# Nanobody substitutions against a Bacteroidota cofactor biosynthesis domain

The target was a dinitrogenase iron-molybdenum cofactor biosynthesis domain-containing protein from Bacteroidota, possibly represented here by a single domain. The binder was a nanobody (VHH). All structures and binding outcomes below are in silico predictions, and none was measured.

Target sequence: MTKVAIPIEKDCLSTHFGLCSHYVVFTIEKSKVVEKVKVKPDFTAIEEFPQWLIGMGVTDVVTYKINPVLIPEFIKSKINVFVGTNQIAPDLLVADYINGKLKSNEEILNS

Starting nanobody: QVQLQESGGGLVQAGGSLRLSCAASGNINSEYNMGWYRQAPGKEREFVAAINSVGIAAYADSVKGRFTISRDNAKNTVYLQMNSLKPEDTAVYYCASYGRDYWGQGTQVTVSS

The predicted pose of the binder on its target:
């Protein structure tokens, strides 16, 4: 089972993971979206994100920017992280994910 | 079908070095994390190191500073450079890809005192 979390601002991919109005979590089975839920964390401390995502069964995060401290923690938690993806509607990002077209842009981590 | 092929294991004296390689083939997504786990006799399999598609790595505390993971995305290959090896590092080392349900056959690393 695959669960993809996407930080959202103004109906599109947020610029920063953790600095967004909410998250959308897509559940994918057999290359199809079977559930889409809107969630908000009830905490403010950045170090709580890994446990929060683990508790929801999240397997993948799709974001633009992210505090780099989080990436090793997500890796240890068995969470794939895509960074620097296009800042478009989450349904379009998830379609790209399902079709194997979603790619990270490593240059965002160097800017 | 995903296939993972480990190489580079062997016998080495304490303080020595080894370099493991893992080549992935089949329906592998190069954007997924790849990494290494190990299992000593009578123990549970434990996380060693993993690296994402853009080169950011995470390490178990027991190997941090001694092991370095790297990856060649064009070849879907990950490498584990193991320096300052200790007898406690003796284990079968398994390559893994996204989901950790795909494992290689394992390569034996034996560190003698």
């Amino acid at each position: 089972m695959t669960k993809v979390a996407i930080p959202i601002e103004k109906d599109c991919l947020s610029t920063h993971f953790g600095l967004c109005s909410h998250y959308v979590v897509f559940t994918i089975e057999k290359s199809k979206v079977v559930e889409k839920v809107k969630v908000k964390p009830d905490f403010t401390a950045i170090e709580e994100f890994p446990q929060w995502l683990i508790g929801m069964g999240v397997t993948d995060v799709v974001t633009y920017k992210i505090n780099p401290v989080l990436i090793p923690e997500f890796i240890k938690s068995k969470i794939n992280v895509f960074v620097g993806t296009n800042q478009i509607a989450p349904d379009l990002l998830v379609a790209d994910y399902i079709n194997g077209k979603l790619k990270s842009n490593e240059e965002i981590l160097n800017s | 079908q995903v296939q993972l092929q480990e190489s580079g294991g062997g016998l080495v004296q304490a303080g020595g070095s080894l370099r493991l390689s893992c080549a992935a083939s089949g329906n592998i997504n190069s954007e997924y994390n790849m990494g290494w786990y190990r299992q000593a006799p009578g123990k549970e399999r434990e996380f060693v190191a993993a690296i994402n598609s853009v080169g950011i790595a995470a390490y178990a505390d027991s190997v941090k500073g001694r092991f370095t993971i790297s990856r060649d995305n064009a070849k879907n290959t990950v490498y584990l450079q193991m320096n300052s090896l200790k007898p406690e590092d003796t284990a079968v080392y398994y390559c893994a890809s996204y989901g950790r349900d795909y494992w290689g056959q394992g390569t034996q690393v034996t560190v003698s005192s």

Numbering is sequential along each chain and follows no antibody scheme. The site spanned a target helix bearing Ile71, Pro72, Ile75 and Lys76, the following loop and strand from Lys78 to Val83, and a later stretch from Tyr97 to Leu109. Each variant was compared with the parent sequence, meaning the best design up to that point.

## A58N

Binder Ala58 in CDR2 rested against target Pro72, Ile75 and Lys76. With asparagine there, the variant ranked far lower and could not be placed on the target with confidence. A larger, polar side chain probably fitted poorly against this largely nonpolar helix face.

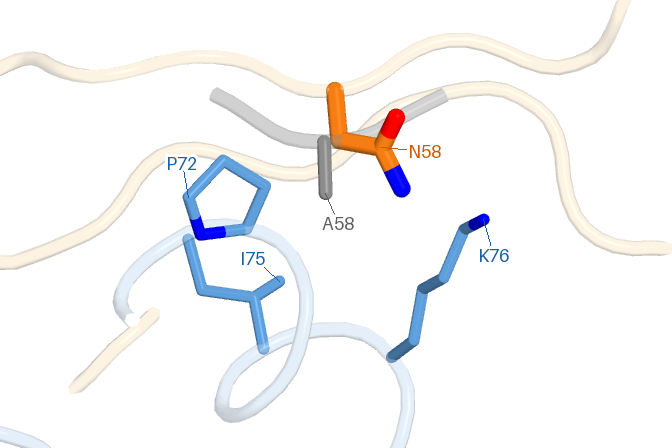
A58N beside target Pro72, Ile75 and Lys76, with the old side chain gray, the new one orange and target residues blue. In every panel, a dashed line is a polar contact in that particular model; some don't hold up in repeat predictions, and the text doesn't count them.

## V54A

Binder Val54 in CDR2 lay against target Glu106 and Leu109. The alanine variant underperformed in silico. Its binding mode was uncertain, plausibly because a lone methyl group could not cover Leu109 as valine had.

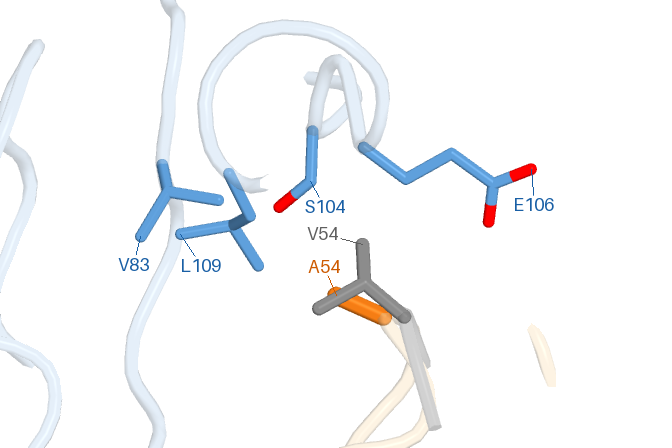
V54A laid onto the earlier design's pose, with target Val83, Ser104, Glu106 and Leu109.

## N52A

Binder Asn52 in CDR2 pressed against target Ile75. Alanine ranked far higher, and this variant became the parent sequence. Ala52 only grazed target Ile71, Ile75 and Val81, while framework Phe47 gained contact with Ile75 and binder Tyr32 lost its hydrogen bond to target Tyr97. Removing an amide from a tight hydrophobic spot may have let the surfaces settle together.

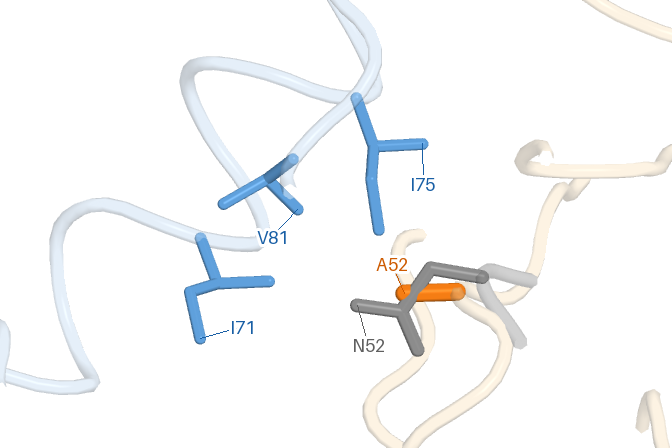
N52A with target Ile71, Ile75 and Val81.

## A52L

Leucine then replaced binder Ala52, which lightly touched target Ile71, Ile75 and Val81. The variant ranked far lower and yielded no reliable complex, so alanine stayed. Since both asparagine and leucine trailed alanine, small size seemed to matter more than hydrophobicity alone.

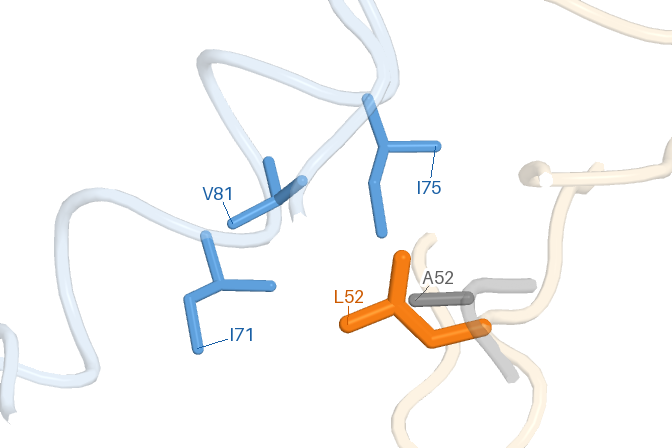
A52L with target Ile71, Ile75 and Val81.

## N33T/G99D

Binder Asn33 in CDR1 hydrogen-bonded to the target's Ile79 backbone and, through its own backbone, to Asn80. Gly99 in CDR3 skimmed Asn80. The double substitution outperformed the parent sequence in silico and was carried forward.

Thr33 gave up the Ile79 bond but hydrogen-bonded to Asn80 and met Ile75, while Asp99 made no lasting contact. Binder Ala50 gained contact with Ile75, and Tyr98 with Ile79 and Asn80; binder Glu31 lost Phe82, and Phe47 lost Ile75. Threonine's hydroxyl and methyl may suit this polar and nonpolar boundary, though neither substitution was tested alone.

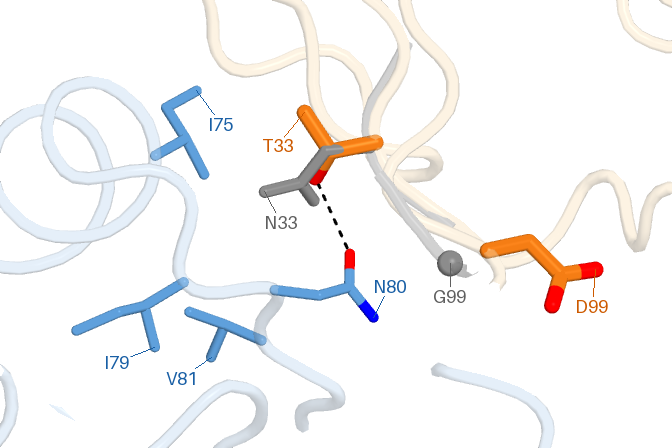
N33T/G99D with target Ile75, Ile79, Asn80 and Val81.

## Y59A

Binder Tyr59 in CDR2 made only glancing contact with target Lys76. Trimming it to alanine ranked lower. The glancing contact remained, but binder Ala50 lost its hold on target Ile75, suggesting that the tyrosine helped position nearby residues.

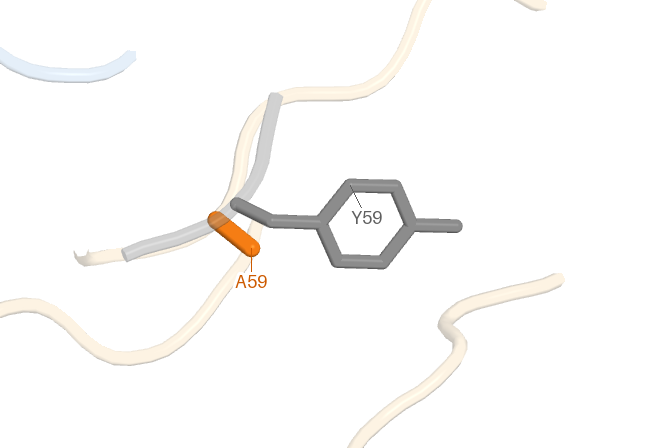
Y59A, with no target residue close enough to be drawn.

## M34R/I51L/A57T/R100I

Binder Met34 in CDR1 and Arg100 in CDR3 had no consistent target contact. In CDR2, Ile51 brushed target Ile75, and Ala57 brushed Pro72 and Ile75. The combined variant ranked higher and became the parent sequence.

Arg34 stayed clear of the target, Leu51 and Thr57 kept the light contacts, and Ile100 just reached target Lys78. Binder Ala52 now sat against Ile75. Binder Tyr37 and Trp103 lost contact with Lys78, and Asp101 lost its salt bridge to it. A closer fit around Ile75 may have outweighed those losses, but no single substitution could be credited.

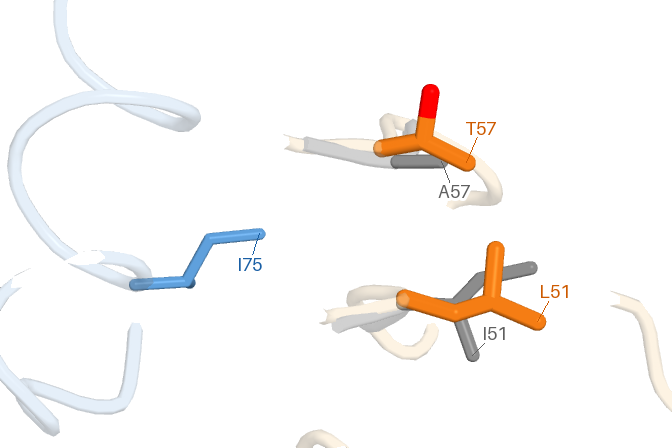
A57T and I51L with target Ile75.

## E31N

Binder Glu31 in CDR1 lay against target Lys103, hydrogen-bonded to the Ser104 backbone, and bonded to Asn80 through its own backbone. Asparagine ranked about level and was not adopted. It kept these interactions and added contact with target Phe82, so the negative charge appeared dispensable.

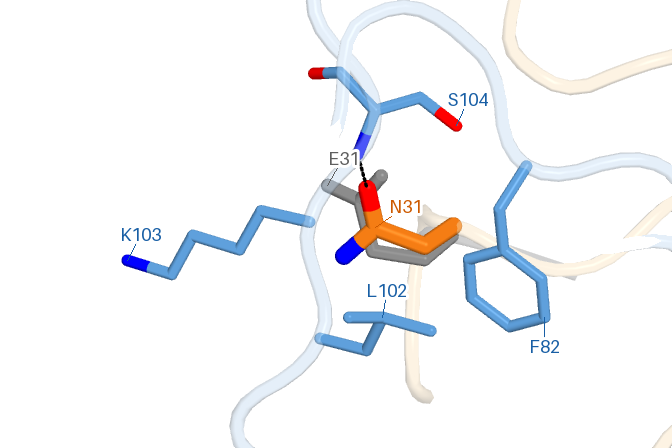
E31N with target Phe82, Leu102, Lys103 and Ser104.

## T57Y

Binder Thr57 lightly touched target Pro72 and Ile75. Tyrosine underperformed in silico. Its contacts were the same faint ones and did not explain the drop.

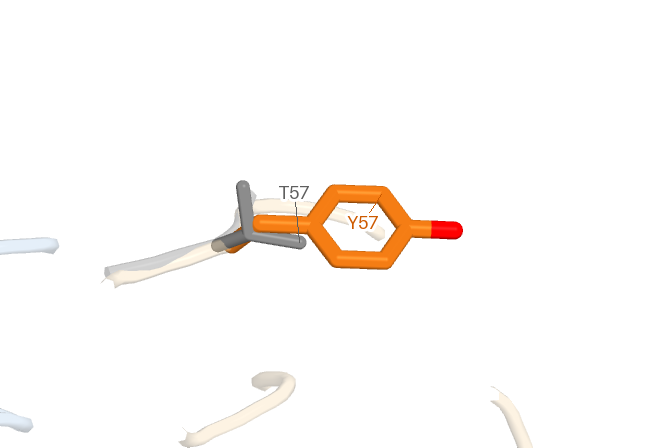
T57Y, with no target residue close enough to be drawn.

## Y32R/S53Q

Binder Tyr32 in CDR1 leaned on target Asn80 and Phe82, and Ser53 in CDR2 grazed Ser104 and Glu106. Together the substitutions ranked far lower. Arg32 formed a salt bridge with target Asp60, hydrogen-bonded to Tyr97 and still touched Asn80, but left Phe82. Gln53 kept serine's light contacts. Losing aromatic contact with Phe82 may have hurt, although the glutamine could also have been responsible.

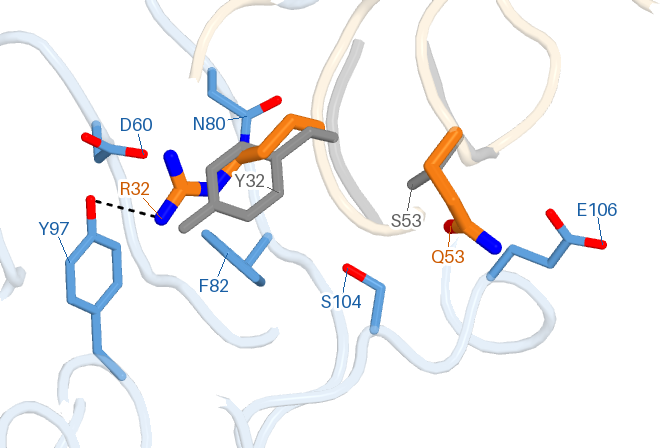
Y32R/S53Q with target Asp60, Asn80, Phe82, Tyr97, Ser104 and Glu106.

## E31Y/Y98F

Binder Glu31 engaged target Asn80, Lys103 and Ser104. Tyr98 in CDR3 lay across target Ile75, Lys78, Ile79 and Asn80 and hydrogen-bonded to the Ile75 backbone. The variant performed comparably in silico, and the parent sequence stayed. Tyr31 traded the Ser104 hydrogen bond for close contact and also reached Phe82. Phe98 covered the same residues without a hydroxyl, suggesting that the ring mattered most, unless the substitutions offset each other.

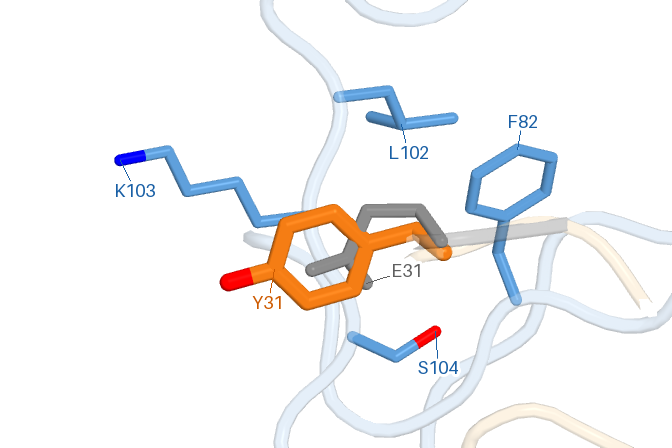
E31Y with target Phe82, Leu102, Lys103 and Ser104.

## E31I/I56L

Binder Glu31 contacted target Asn80, Lys103 and Ser104, while Ile56 in CDR2 sat against Ile71 and Pro72. This pair underperformed by a wide margin in silico, with no trustworthy binding geometry. Position 31 had accepted quite different residues, so leucine's altered branching at 56 was a suspect, but isoleucine at 31 could not be cleared.

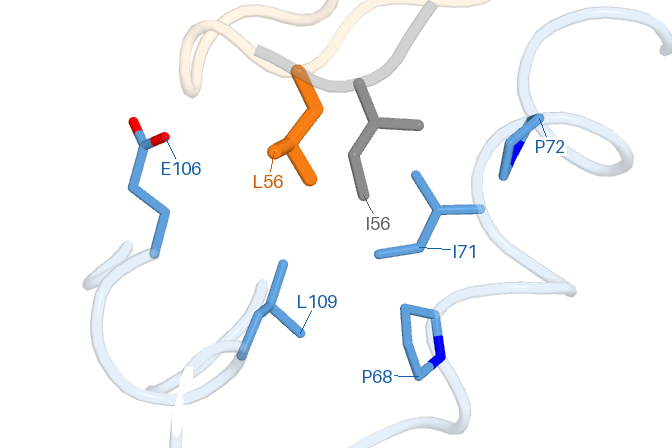
I56L with target Pro68, Ile71, Pro72, Glu106 and Leu109.

## T33N/T57A

Binder Thr33 touched target Ile75 and hydrogen-bonded to Asn80, and Thr57 skimmed Pro72 and Ile75. Restoring both starting residues ranked far lower. Asn33 regained the Ile79 backbone bond but left Ile75, while Ala57 kept the faint contacts. Binder Ala50 lost Ile75 and Tyr98 lost Ile79, although Phe47 regained Ile75. This largely reversed the changes seen with N33T/G99D, pointing toward Thr33 without isolating it.

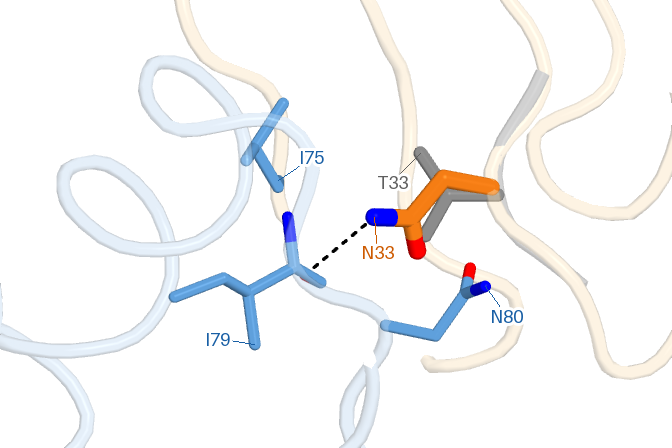
T33N with target Ile75, Ile79 and Asn80.

## L51N/Y98I

Binder Leu51 brushed target Ile75, and Tyr98 covered Ile75 and Lys78 through Asn80. The variant ranked far lower, and its placement on the target was unresolved. Isoleucine may have been unable to replace the broad ring, or asparagine may have unsettled CDR2 at a position that usually faces the nanobody core.

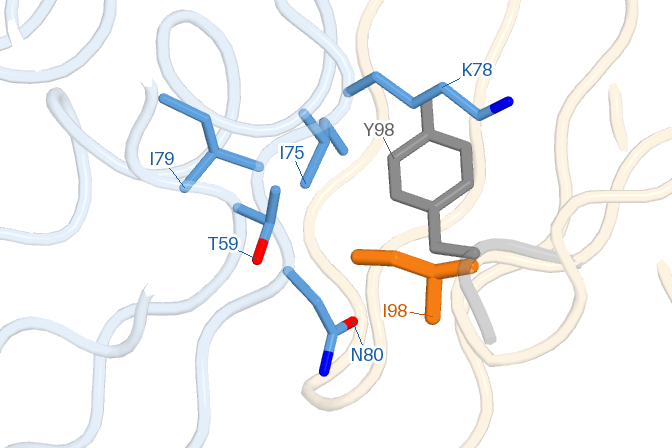
Y98I laid onto the earlier design's pose, with target Thr59, Ile75, Lys78, Ile79 and Asn80.

## E31D/Y32H

Binder Glu31 met target Asn80, Lys103 and Ser104, and Tyr32 met Asn80 and Phe82. The substitutions underperformed in silico. Asp31 gained a salt bridge with Lys103 and kept the Ser104 bond, but lost the backbone bond to Asn80. His32 kept tyrosine's contacts, hydrogen-bonded to Asn80 and reached target Tyr97. The lost backbone bond or the smaller, more polar ring might have accounted for the decline.

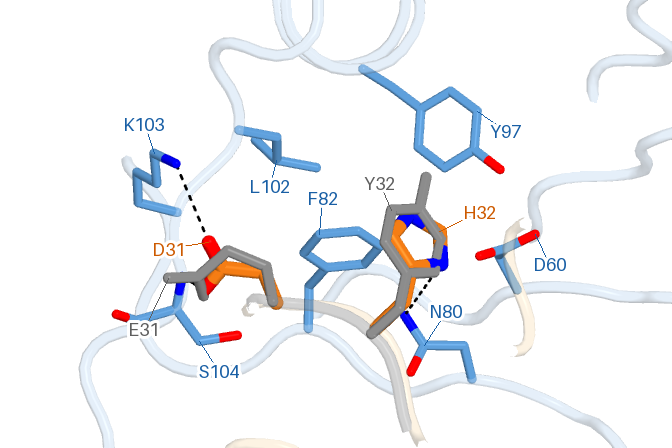
E31D/Y32H with target Asp60, Asn80, Phe82, Tyr97 and Leu102 through Ser104.

## I56V/Y98R

Binder Ile56 contacted target Ile71 and Pro72, and Tyr98 spanned Ile75 and Lys78 through Asn80. The pair ranked far lower. Val56 preserved isoleucine's contacts. Arg98 still touched Asn80 but abandoned Ile75, Lys78 and Ile79, hydrogen-bonding to target Thr2 and Thr59 and forming a salt bridge with Asp60. Uncovering the ring's patch was the likelier cause, though it was not tested separately.

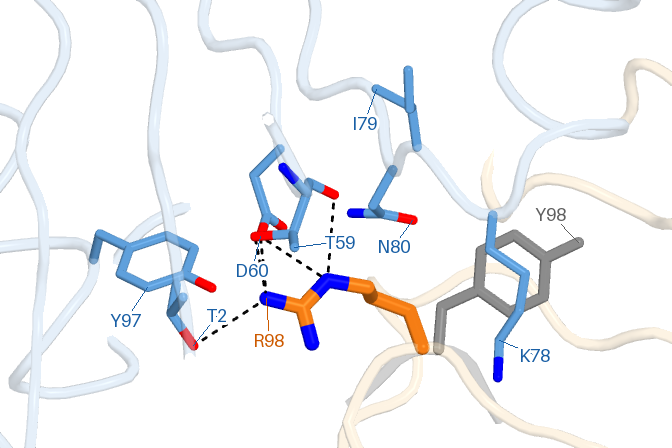
Y98R with target Thr2, Thr59, Asp60, Lys78, Ile79, Asn80 and Tyr97.

## I56T

Binder Ile56, against target Ile71 and Pro72, was changed to threonine alone. The ranking was essentially unchanged, and the parent sequence was kept. Thr56 held the same contacts, suggesting that a smaller β-branched side chain sufficed, even a polar one.

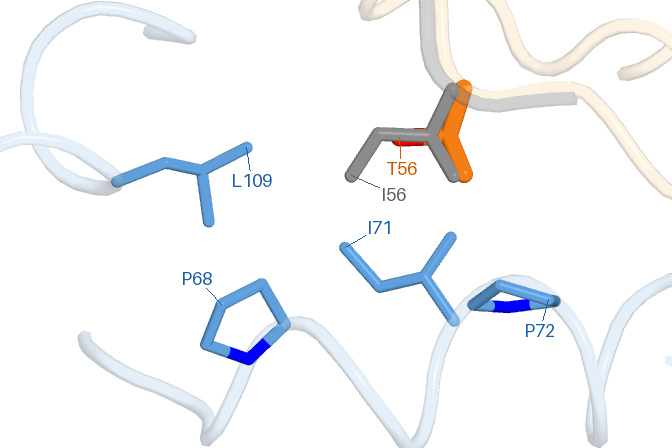
I56T with target Pro68, Ile71, Pro72 and Leu109.

## The best design

The best design carried N33T/M34R/I51L/N52A/A57T/G99D/R100I. It ranked far higher than the starting nanobody and had a confidently predicted interface.

Final nanobody: QVQLQESGGGLVQAGGSLRLSCAASGNINSEYTRGWYRQAPGKEREFVAALASVGITAYADSVKGRFTISRDNAKNTVYLQMNSLKPEDTAVYYCASYDIDYWGQGTQVTVSS

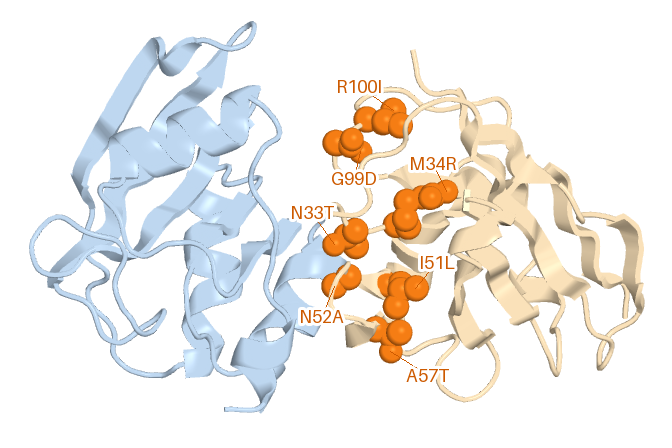
The whole final complex, with the target pale blue, the binder pale orange and side chains that differ from the start as orange spheres.

## What this target wants from a binder

The predictions favored a close fit around target Ile75, made by binder Thr33, Ala50, Ala52, Ala58 and Tyr98. Positions 52 and 58 did best with alanine, and the larger side chains tried there were strongly disfavored. Position 98 appeared to need an aromatic ring, tyrosine or phenylalanine, over target Ile75 and Lys78 through Asn80.

Target Asn80 was the polar anchor, hydrogen-bonded by binder Thr33 and the backbone of residue 31, with Tyr32 lying against it and target Phe82. Binder position 31 accepted glutamate, asparagine or tyrosine. In CDR2, the predictions favored valine over alanine at 54 against target Leu109, and isoleucine or threonine at 56 against Ile71 and Pro72. They also favored keeping Tyr59 and avoiding tyrosine at 57, despite the slight contacts there.

Trading ring contacts for charge pairs looked best avoided. Every variant that gained a salt bridge to target Asp60 or Lys103 ranked lower, though each carried a second substitution, and the best design lost one to Lys78 while its predicted binding improved.